Biochemist: The target is an HPt domain-containing protein, with this sequence: MLSLLERFLNKFAADRSIYEQLVKSLAEKDAKGALAASHSLKGMTANLSMLKLSELFARQVAFFRTDRFEEASAMMPEIDDEFHRMIVLIEE

The starting binder is an antibody Fv: VH: EVQLVESGGGLVQPGRSLTLSCGASGFTFSLNSMHWVRQAPGKGLEWVSGIPYRKNDTGYADSVKGRFIISRDNAKNSLYLHMRSLTAEDTALYYCAKDLFYYIRYSFLFAYWGQGTLVTVSS VL: QSVLTQPPSVSAAPGQKVAISCSGSTSKLRIRSISWYQQFPGTAPKLLLYDNNKRPSGIPDRFSGSKSGTSATLGITGLQTGDEAVYFCSTVSHRLKVALFGGGTKLTVL

Predicted complex (target, then binder):
């Protein structure tokens, strides 16, 4: 139990770190960096407790891969809402 | 260069109201969450209020809840703090602070600060 | 009444190392991130560390952070007289939409 919880918390801390990289890349208009971060987050959130985040990142990756940077950026309100929801759940 | 310039501080009597302003430049204000943090003379830091870049999801410290209202005007790159029912406990240097990251509703990471504006509540 | 407790002061000689503690009264601090701020007299605070141990650009690597359980530590090595300042820890509750600061620790370099 403690080992599994600690592993989940460590994994989520890594997710938050890459999420910060994603928002930095978007702010800098770095499409390659944003794609790399979003793609990592898609894979890292592919689990039962984060499936909605994984689906959102999959859609964002698709926008980045077809050179639709502004559409990928426009997803950020929805992604922020879901990431915030996960943070609140974990804090409880 | 990120710049935050607070104004509107001064000497006020207990029970009165005061509005603080913070002018912002050097970043995309509309994508960034903003905060007020205060420091009483010779004392530590107290977070007062925050406003996210989107949604009306404002936050307040218990000490000011119901008396202070935070607001923003993205067209003017301006942050405000309307303070009502002031008491001596509100005497402090009030800082405007920028959250570190764009797009994040709240990180509560106060990356850039202004110089502060002094509010003194005294009879 | 969540409280972040810091020692009011610490001191060490130039070139030495120092640790500044920040402990929380709630078990939720095991999960919540800690940030650290440095404040020189007469100036605004400066973000020193975030997410427990990350340095913003421009902060030298002799500043480090760690967190274990409900306690966090700011470590400073190669202490310089210019490091003399007050250091504040901070944590947040995203659910309650609030941030809290510790009482601050005054570092004296002798």
């Amino acid at each position: 139990m403690l080992s599994l919880l600690e592993r989940f918390l460590n994994k989520f801390a890594a997710d938050r770190s890459i999420y910060e990289q994603l928002v930095k890349s978007l702010a800098e208009k770095d499409a390659k960096g944003a794609l790399a971060a979003s793609h990592s987050l898609k894979g890292m959130t592919a689990n039962l407790s984060m499936l909605k985040l994984s689906e959102l990142f999959a859609r964002q990756v698709a926008f980045f891969r077809t050179d639709r940077f502004e559409e990928a950026s426009a997803m950020m309100p929805e992604i922020d809402d879901e990431f915030h929801r996960m943070i609140v759940l974990i804090e409880e | 260069e990120v710049q935050l310039v607070e104004s509107g501080g001064g000497l006020v009597q207990p029970g009165r109201s005061l509005t603080l302003s913070c002018g912002a430049s050097g970043f995309t204000f509309s994508l960034n969450s903003m905060h007020w943090v205060r420091q009483a003379p010779g004392k530590g830091l107290e977070w007062v209020s925050g406003i996210p870049y989107r949604k009306n999801d404002t936050g307040y410290a218990d000490s000011v809840k119901g008396r202070f209202i935070i607001s923003r005007d993205n067209a003017k790159n301006s942050l405000y703090l309307h303070m009502r029912s002031l008491t001596a406990e509100d005497t402090a240097l009030y800082y405007c602070a920028k959250d570190l990251f764009y797009y994040i509703r709240y990180s509560f990471l106060f990356a850039y600060w202004g110089q502060g504006t002094l509010v003194t509540v005294s009879s | 009444q969540s409280v972040l407790t810091q020692p009011p002061s610490v001191s060490a000689a130039p070139g030495q190392k120092v640790a500044i503690s920040c402990s929380g009264s709630t078990s939720k601090l095991r999960i919540r991130s800690i940030s650290w701020y440095q404040q020189f007299p007469g100036t605004a605070p400066k973000l020193l560390l975030y997410d427990n141990n990350k340095r913003p650009s421009g902060i030298p690597d002799r500043f480090s952070g760690s967190k274990s359980g409900t306690s966090a530590t700011l470590g400073i090595t190669g202490l310089q007289t210019g490091d003399e300042a007050v250091y504040f820890c901070s944590t947040v509750s995203h659910r309650l939409k609030v941030a809290l600061f510790g009482g601050g620790t005054k570092l004296t370099v002798l």

Structural biologist: All structures and binding outcomes here are computed predictions, not measurements.

Biochemist: Numbering sequentially along each chain, the first trial is heavy F101R/Y102F. F101 rests against target E20, V23 and K24, and Y102 against target A27. What is this likely to do to binding?

Structural biologist: Likely diminish it greatly. Arginine still meets target E20 but sits near the positive R16, while F102 lies against target V23. Heavy Y103 also loses target L26. Charge repulsion and poorer hydrophobic packing may both contribute, and the starting design remains the parent sequence.

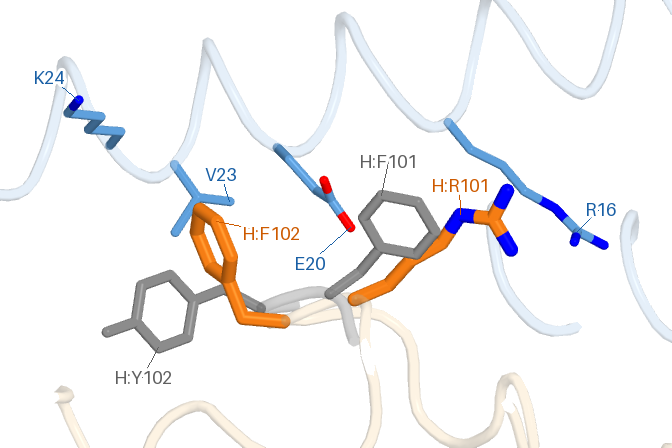
Heavy F101R/Y102F near target R16, E20, V23 and K24, with the old binder overlaid on the new pose, old side chains gray, new ones orange and target residues blue. Only one of the repeated predictions is pictured each time, with dashes for its possible hydrogen bonds; the text follows the consensus of the predictions, so the two can differ.

Biochemist: Heavy F101R now comes with light K54H. That lysine hydrogen-bonds to target S17 and forms a salt bridge with E20. Is this bad news for binding?

Structural biologist: Yes, very bad news in the prediction. No reliable pose emerges, so I cannot describe new contacts. Removing an aromatic contact and a salt bridge around target E20 may be too much at once.

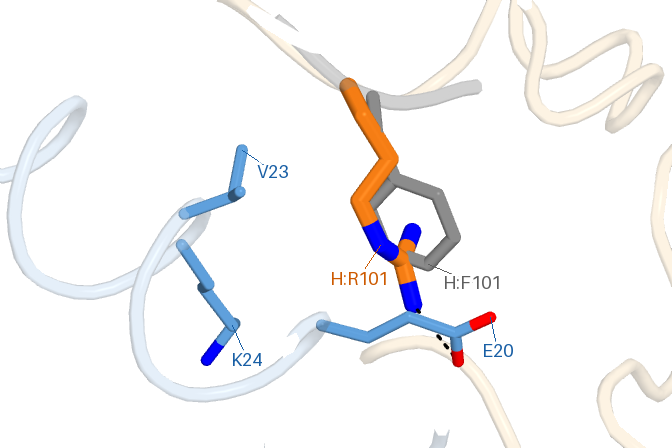
Heavy F101R with target E20, V23 and K24.

Biochemist: Take heavy R54H with light S33N. R54 touches target P77 and pairs with D81, while S33 only grazes target R16. Is this variant a weaker or stronger partner?

Structural biologist: Stronger, the prediction suggests, so both edits enter the parent sequence. Histidine keeps target P77 and trades the salt bridge for a hydrogen bond to D80, while N33 still just grazes target R16. A compact polar ring may suit that spot, though either edit could be responsible.

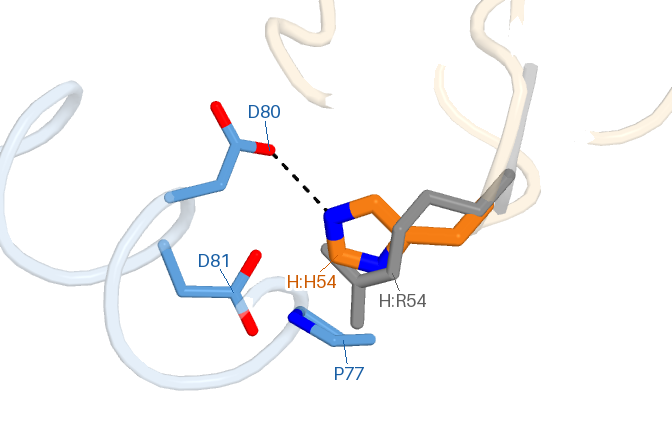
Heavy R54H beside target P77, D80 and D81.

Biochemist: Heavy Y53 brushes target M76, P77 and D80, and light N33 brushes target R16. Does heavy Y53P with light N33Q give a stronger partner than the parent sequence?

Structural biologist: No, a much weaker one is predicted. Proline makes no lasting contact, and glutamine stays marginal. Hydrogen bonds vanish from heavy H54 to target D80 and from light H94 to target E91. Perhaps the tyrosine supports a loop shape that proline disturbs.

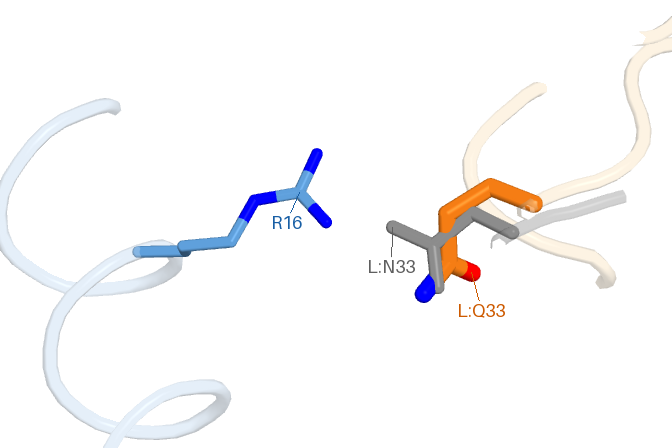
Light N33Q beside target R16.

Biochemist: Next is heavy Y53K with light Y50P, replacing that same tyrosine and a framework tyrosine that skims target E20. Is binding preserved?

Structural biologist: No, predicted binding is sharply reduced, with no dependable pose. Such faint original contacts do not explain the loss. The rings may brace neighboring loops, and proline could also strain the framework.

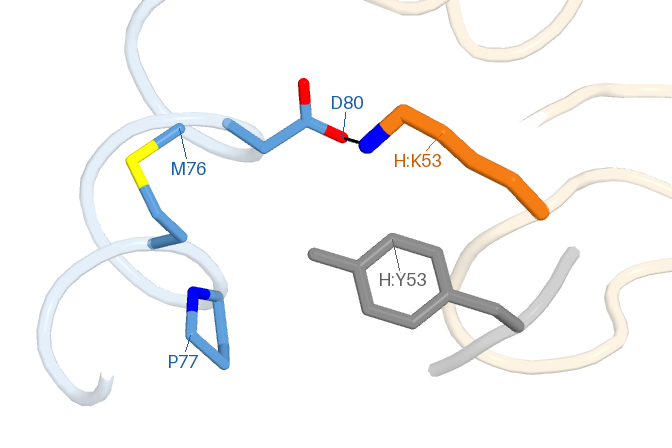
Heavy Y53K with target M76, P77 and D80.

Biochemist: Heavy Y102 lies against target A27, while light R95 lies against target V88 and forms a salt bridge with E92. Up, down or flat: how does heavy Y102L with light R95V affect binding?

Structural biologist: About flat, as modelled, so the parent sequence stays. Leucine still covers target A27. Valine keeps target V88 and loses E92, with a backbone hydrogen bond to E91 appearing. Retaining the nonpolar contacts may be enough here.

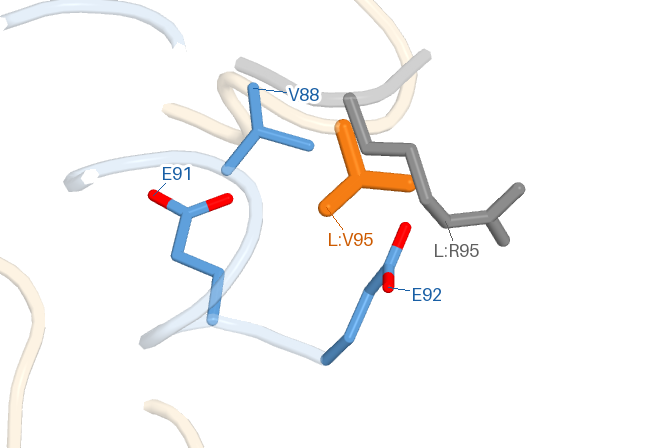
Light R95V near target V88, E91 and E92.

Biochemist: Heavy Y53V with light Y50A shrinks the two tyrosines that skim the target, around P77 and E20 respectively. What is that likely to do to binding?

Structural biologist: Likely diminish it. Neither replacement reaches the target consistently. Since this loss involves no proline or new charge, I suspect at least one ring has a supporting role that its contacts do not reveal.

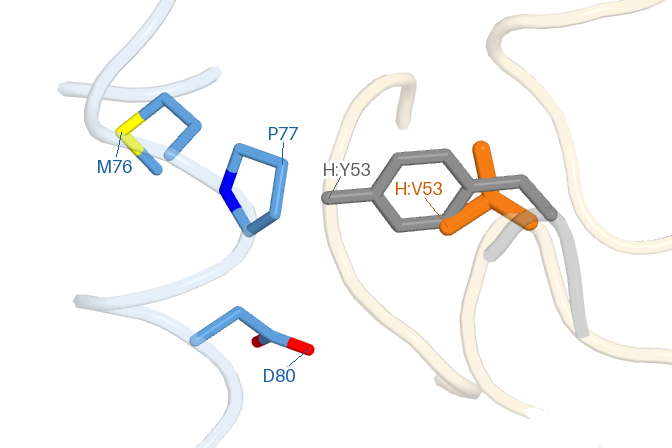
Heavy Y53V with target M76, P77 and D80.

Biochemist: Heavy F101 now touches target E20 and V23. Heavy R105 forms salt bridges with target D80 and D81, leans on H84, and hydrogen-bonds to D80 through its backbone. Is heavy F101Y/R105Y bad news?

Structural biologist: Yes, predicted binding falls. Y101 keeps the same partners, and Y105 retains the backbone bond and target H84. Both salt bridges go, however, along with the bond from heavy H54 to target D80. The acidic pair may be left short of polar partners, though the hydroxyl at 101 could also cost something.

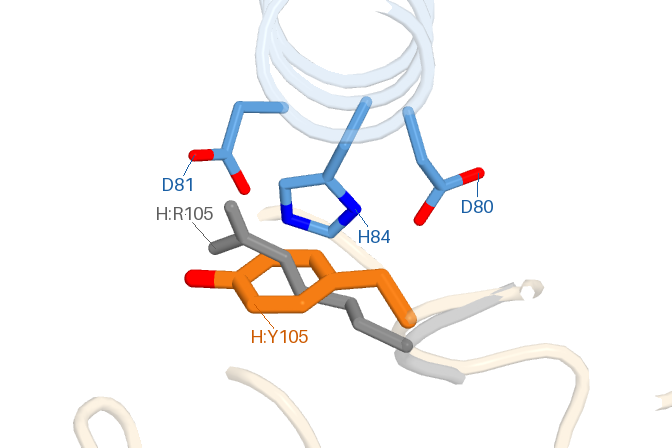
Heavy R105Y near target D80, D81 and H84.

Biochemist: Heavy Y103F/R105K changes that arginine again, plus a tyrosine nestled against target V23, L26 and M76. Is this a weaker or stronger partner?

Structural biologist: Apparently neither, by prediction, and the edits are not kept. Phenylalanine covers the same hydrophobic patch, suggesting the hydroxyl is dispensable. Lysine keeps the backbone bond to target D80 and the salt bridge with D81, so both changes preserve much of the chemistry.

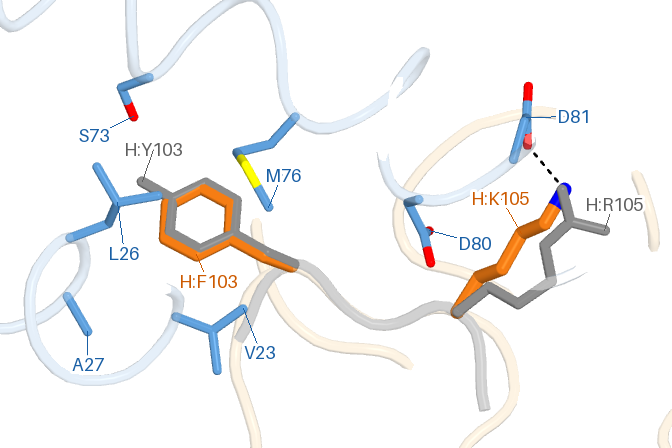
Heavy Y103F/R105K with target V23, L26, M76, D80 and D81.

Biochemist: Heavy H54 touches target P77 and hydrogen-bonds to D80, while light S93 scarcely reaches target E91. Does heavy H54F with light S93N give a stronger partner than the parent sequence?

Structural biologist: Yes, a stronger one is predicted, and both edits carry forward. Phenylalanine keeps target P77 without the hydrogen bond, and N93 has no stable contact. Heavy R105 gains a bond to the backbone of target P77, while heavy Y106 replaces it against target H84. The benefit may come from these neighbors settling differently.

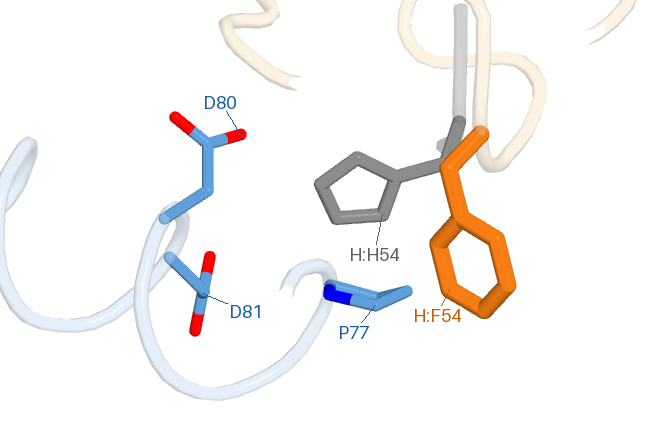
Heavy H54F beside target P77, D80 and D81.

Biochemist: Heavy K55 currently has no persistent contact, and light R95 holds target V88 and E92. Is binding preserved with heavy K55R and light R95K?

Structural biologist: No, it is predicted to be reduced. R55 only brushes target D81, while K95 keeps target V88 and the E92 salt bridge. Heavy R105 loses its bond to target P77. With both charges conserved, shape may matter, but the contacts give no clear explanation.

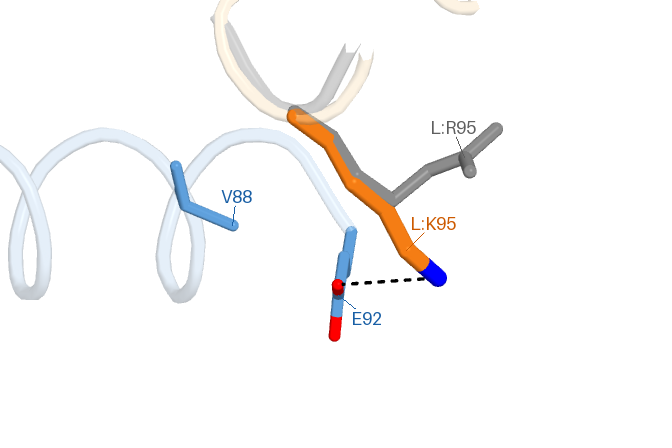
Light R95K beside target V88 and E92.

Biochemist: Heavy I104 sits against target Y19 and V23, and light R32 against target E91. Up, down or flat for heavy I104Y with light R32K?

Structural biologist: Far down, in the prediction. K32 forms a salt bridge with target E91, but Y104 keeps only target Y19. Next door, heavy R105 loses its bond to target P77 and its salt bridge with D80. Tyrosine may be too bulky for the space isoleucine fills.

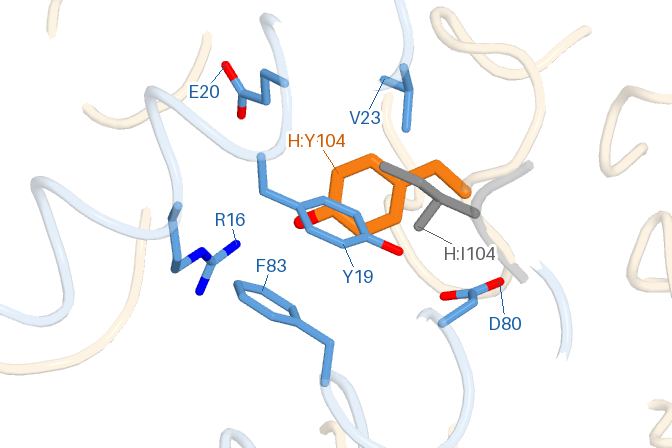
Heavy I104Y among target Y19, V23, D80 and F83.

Biochemist: Heavy Y103G/I104V trims the two residues that together cover target Y19, V23, L26 and M76. What is the likely effect on binding?

Structural biologist: Likely a large loss. The pose shifts, leaving glycine with only glancing contacts and valine against target R16. Heavy F101 and Y102 lose target V23 and A27, respectively. Removing the ring probably empties the hydrophobic center and loosens the loop, although valine's share cannot be separated.

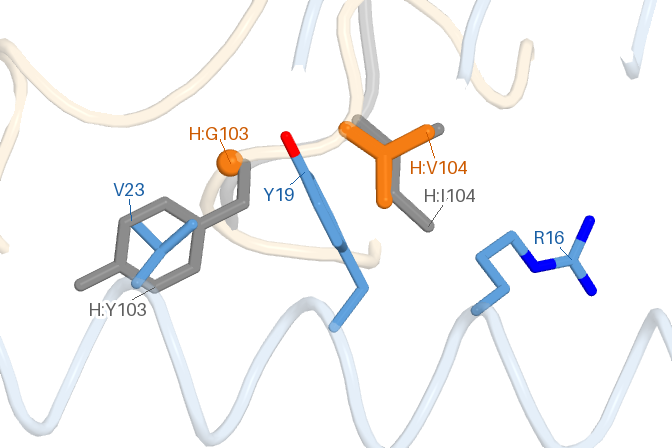
Heavy Y103G/I104V near target R16, Y19 and V23, with the old binder overlaid on the new pose.

Biochemist: Now heavy F101Y, over target E20 and V23, comes with light H94Y. The histidine touches target H84, I87 and E91 and hydrogen-bonds to E91. Is that bad news for binding?

Structural biologist: Yes, bad news as computed. Y101 keeps its contacts. Y94 retains target H84 and I87 but gives up E91 and bonds to R16. The smaller histidine may fit better beside the glutamate, but heavy F101Y has now appeared in two losing pairs and could share the blame.

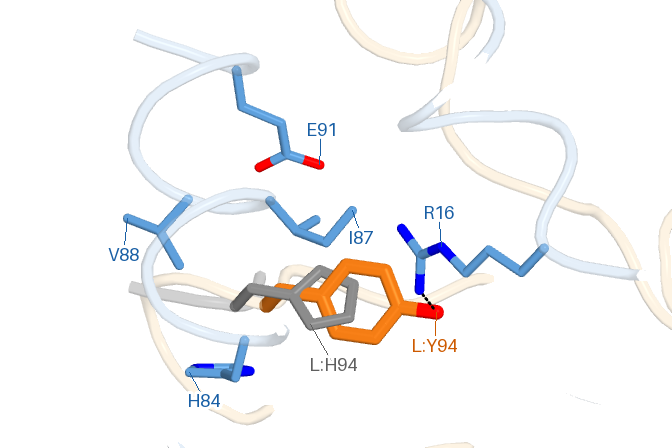
Light H94Y among target R16, H84, I87 and E91.

Biochemist: Heavy Y53K/Y103F changes the tyrosine grazing target M76, P77 and D80, and the one covering V23, L26 and M76. Weaker or stronger?

Structural biologist: Much weaker, it appears from the prediction, which finds no trustworthy pose. Heavy Y103F is tolerated in an earlier pairing, whereas every variant lacking heavy Y53 does worse. That points toward Y53K without proving it.

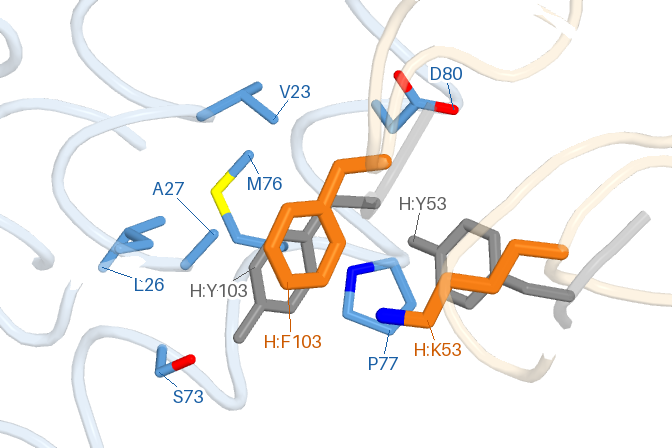
Heavy Y53K/Y103F with target V23, L26, M76, P77 and D80.

Biochemist: Heavy F101 covers target E20 and V23, and light D51 puts a negative charge near that same glutamate. Does heavy F101T with light D51N make a stronger partner than the parent sequence?

Structural biologist: No, a far weaker one is expected. Asparagine replaces the charge conflict with a hydrogen bond to target E20, but threonine hardly reaches V23. Losing the ring's broad surface probably outweighs any electrostatic relief.

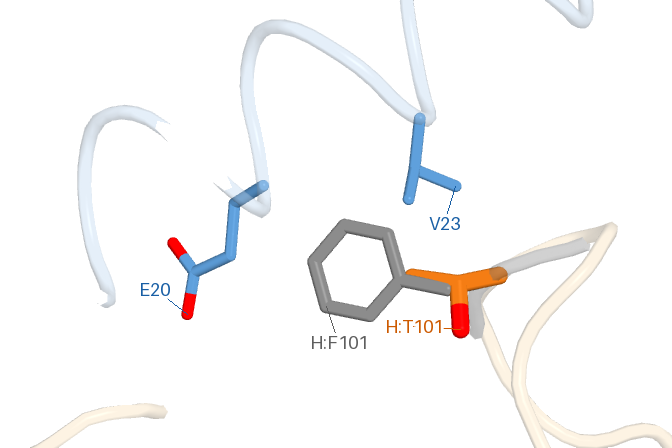
Heavy F101T beside target E20 and V23.

Biochemist: Heavy F54 rests on target P77. Heavy R105 hydrogen-bonds to target P77 and D80 and forms salt bridges with D80 and D81. Is binding preserved in heavy F54H/R105S?

Structural biologist: Preserved and improved, by prediction, so this becomes the parent sequence. Serine bonds to target D80 through both backbone and side chain. Histidine bonds to target D80 and D81, and heavy K55 regains a salt bridge with D81. The small serine may give its neighbors room at the acidic pair, so the edits may work jointly.

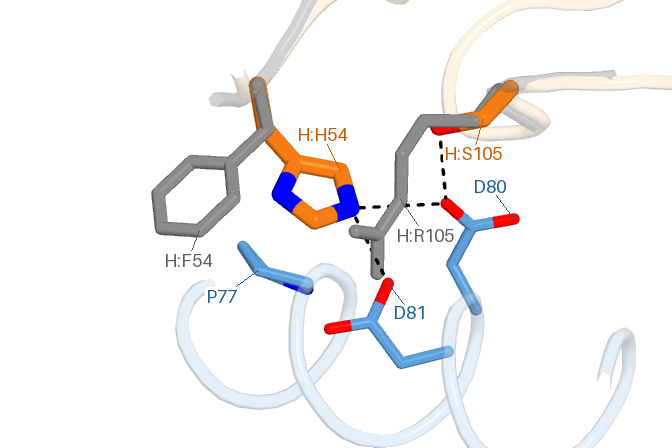
Heavy F54H/R105S near target P77, D80 and D81.

Biochemist: Heavy Y103 still covers target V23, L26 and M76, and heavy S105 holds target D80. Up, down or flat for heavy Y103W/S105R?

Structural biologist: Down, as modelled. Tryptophan reaches target A27 but loses V23. Arginine pairs with target D81, while the side-chain hydrogen bonds from heavy 54 and 105 to D80 disappear. The added bulk may disturb both patches.

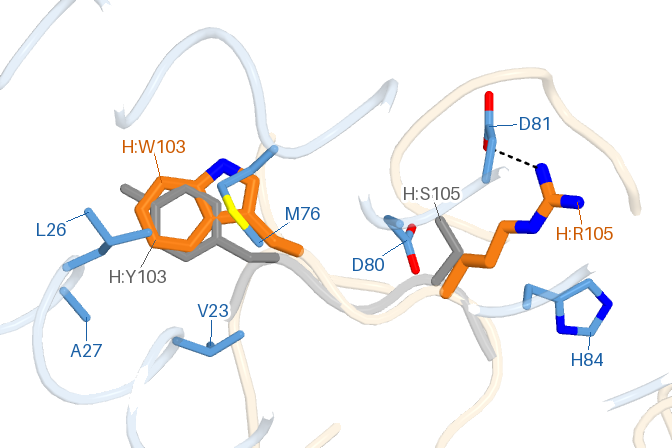
Heavy Y103W/S105R among target V23, L26, A27, M76, D80 and D81.

Biochemist: Which design is best overall?

Structural biologist: The one carrying heavy R54H/R105S and light S33N/S93N. It has a confidently modelled interface and is predicted to bind far better than the start: VH: EVQLVESGGGLVQPGRSLTLSCGASGFTFSLNSMHWVRQAPGKGLEWVSGIPYHKNDTGYADSVKGRFIISRDNAKNSLYLHMRSLTAEDTALYYCAKDLFYYISYSFLFAYWGQGTLVTVSS VL: QSVLTQPPSVSAAPGQKVAISCSGSTSKLRIRNISWYQQFPGTAPKLLLYDNNKRPSGIPDRFSGSKSGTSATLGITGLQTGDEAVYFCSTVNHRLKVALFGGGTKLTVL

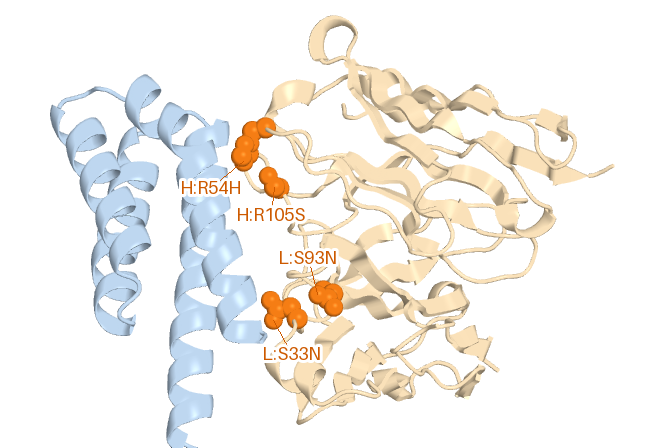
The final complex, with the target pale blue, the binder pale orange and side chains that differ from the start as orange spheres.

Biochemist: What does this target want from a binder?

Structural biologist: The predictions favor a fitted hydrophobic center over target Y19, V23, L26 and M76: phenylalanine at heavy 101, tyrosine or phenylalanine at 103, and isoleucine at 104. At target D80 and D81, they favor a polar network of heavy H54, K55 and S105, with no need for a positive charge at 105. The best design also keeps light K54 against target S17 and E20, and light H94 against target H84, I87 and E91. Heavy 102 and light 95 tolerate leucine and valine together.

Because the edits come in pairs, individual preferences remain inferences. Still, the predictions argue against charged or small polar residues at heavy 101, against greatly shrinking or enlarging the heavy 103 and 104 pair, and against replacing heavy Y53, however little it seems to touch the target.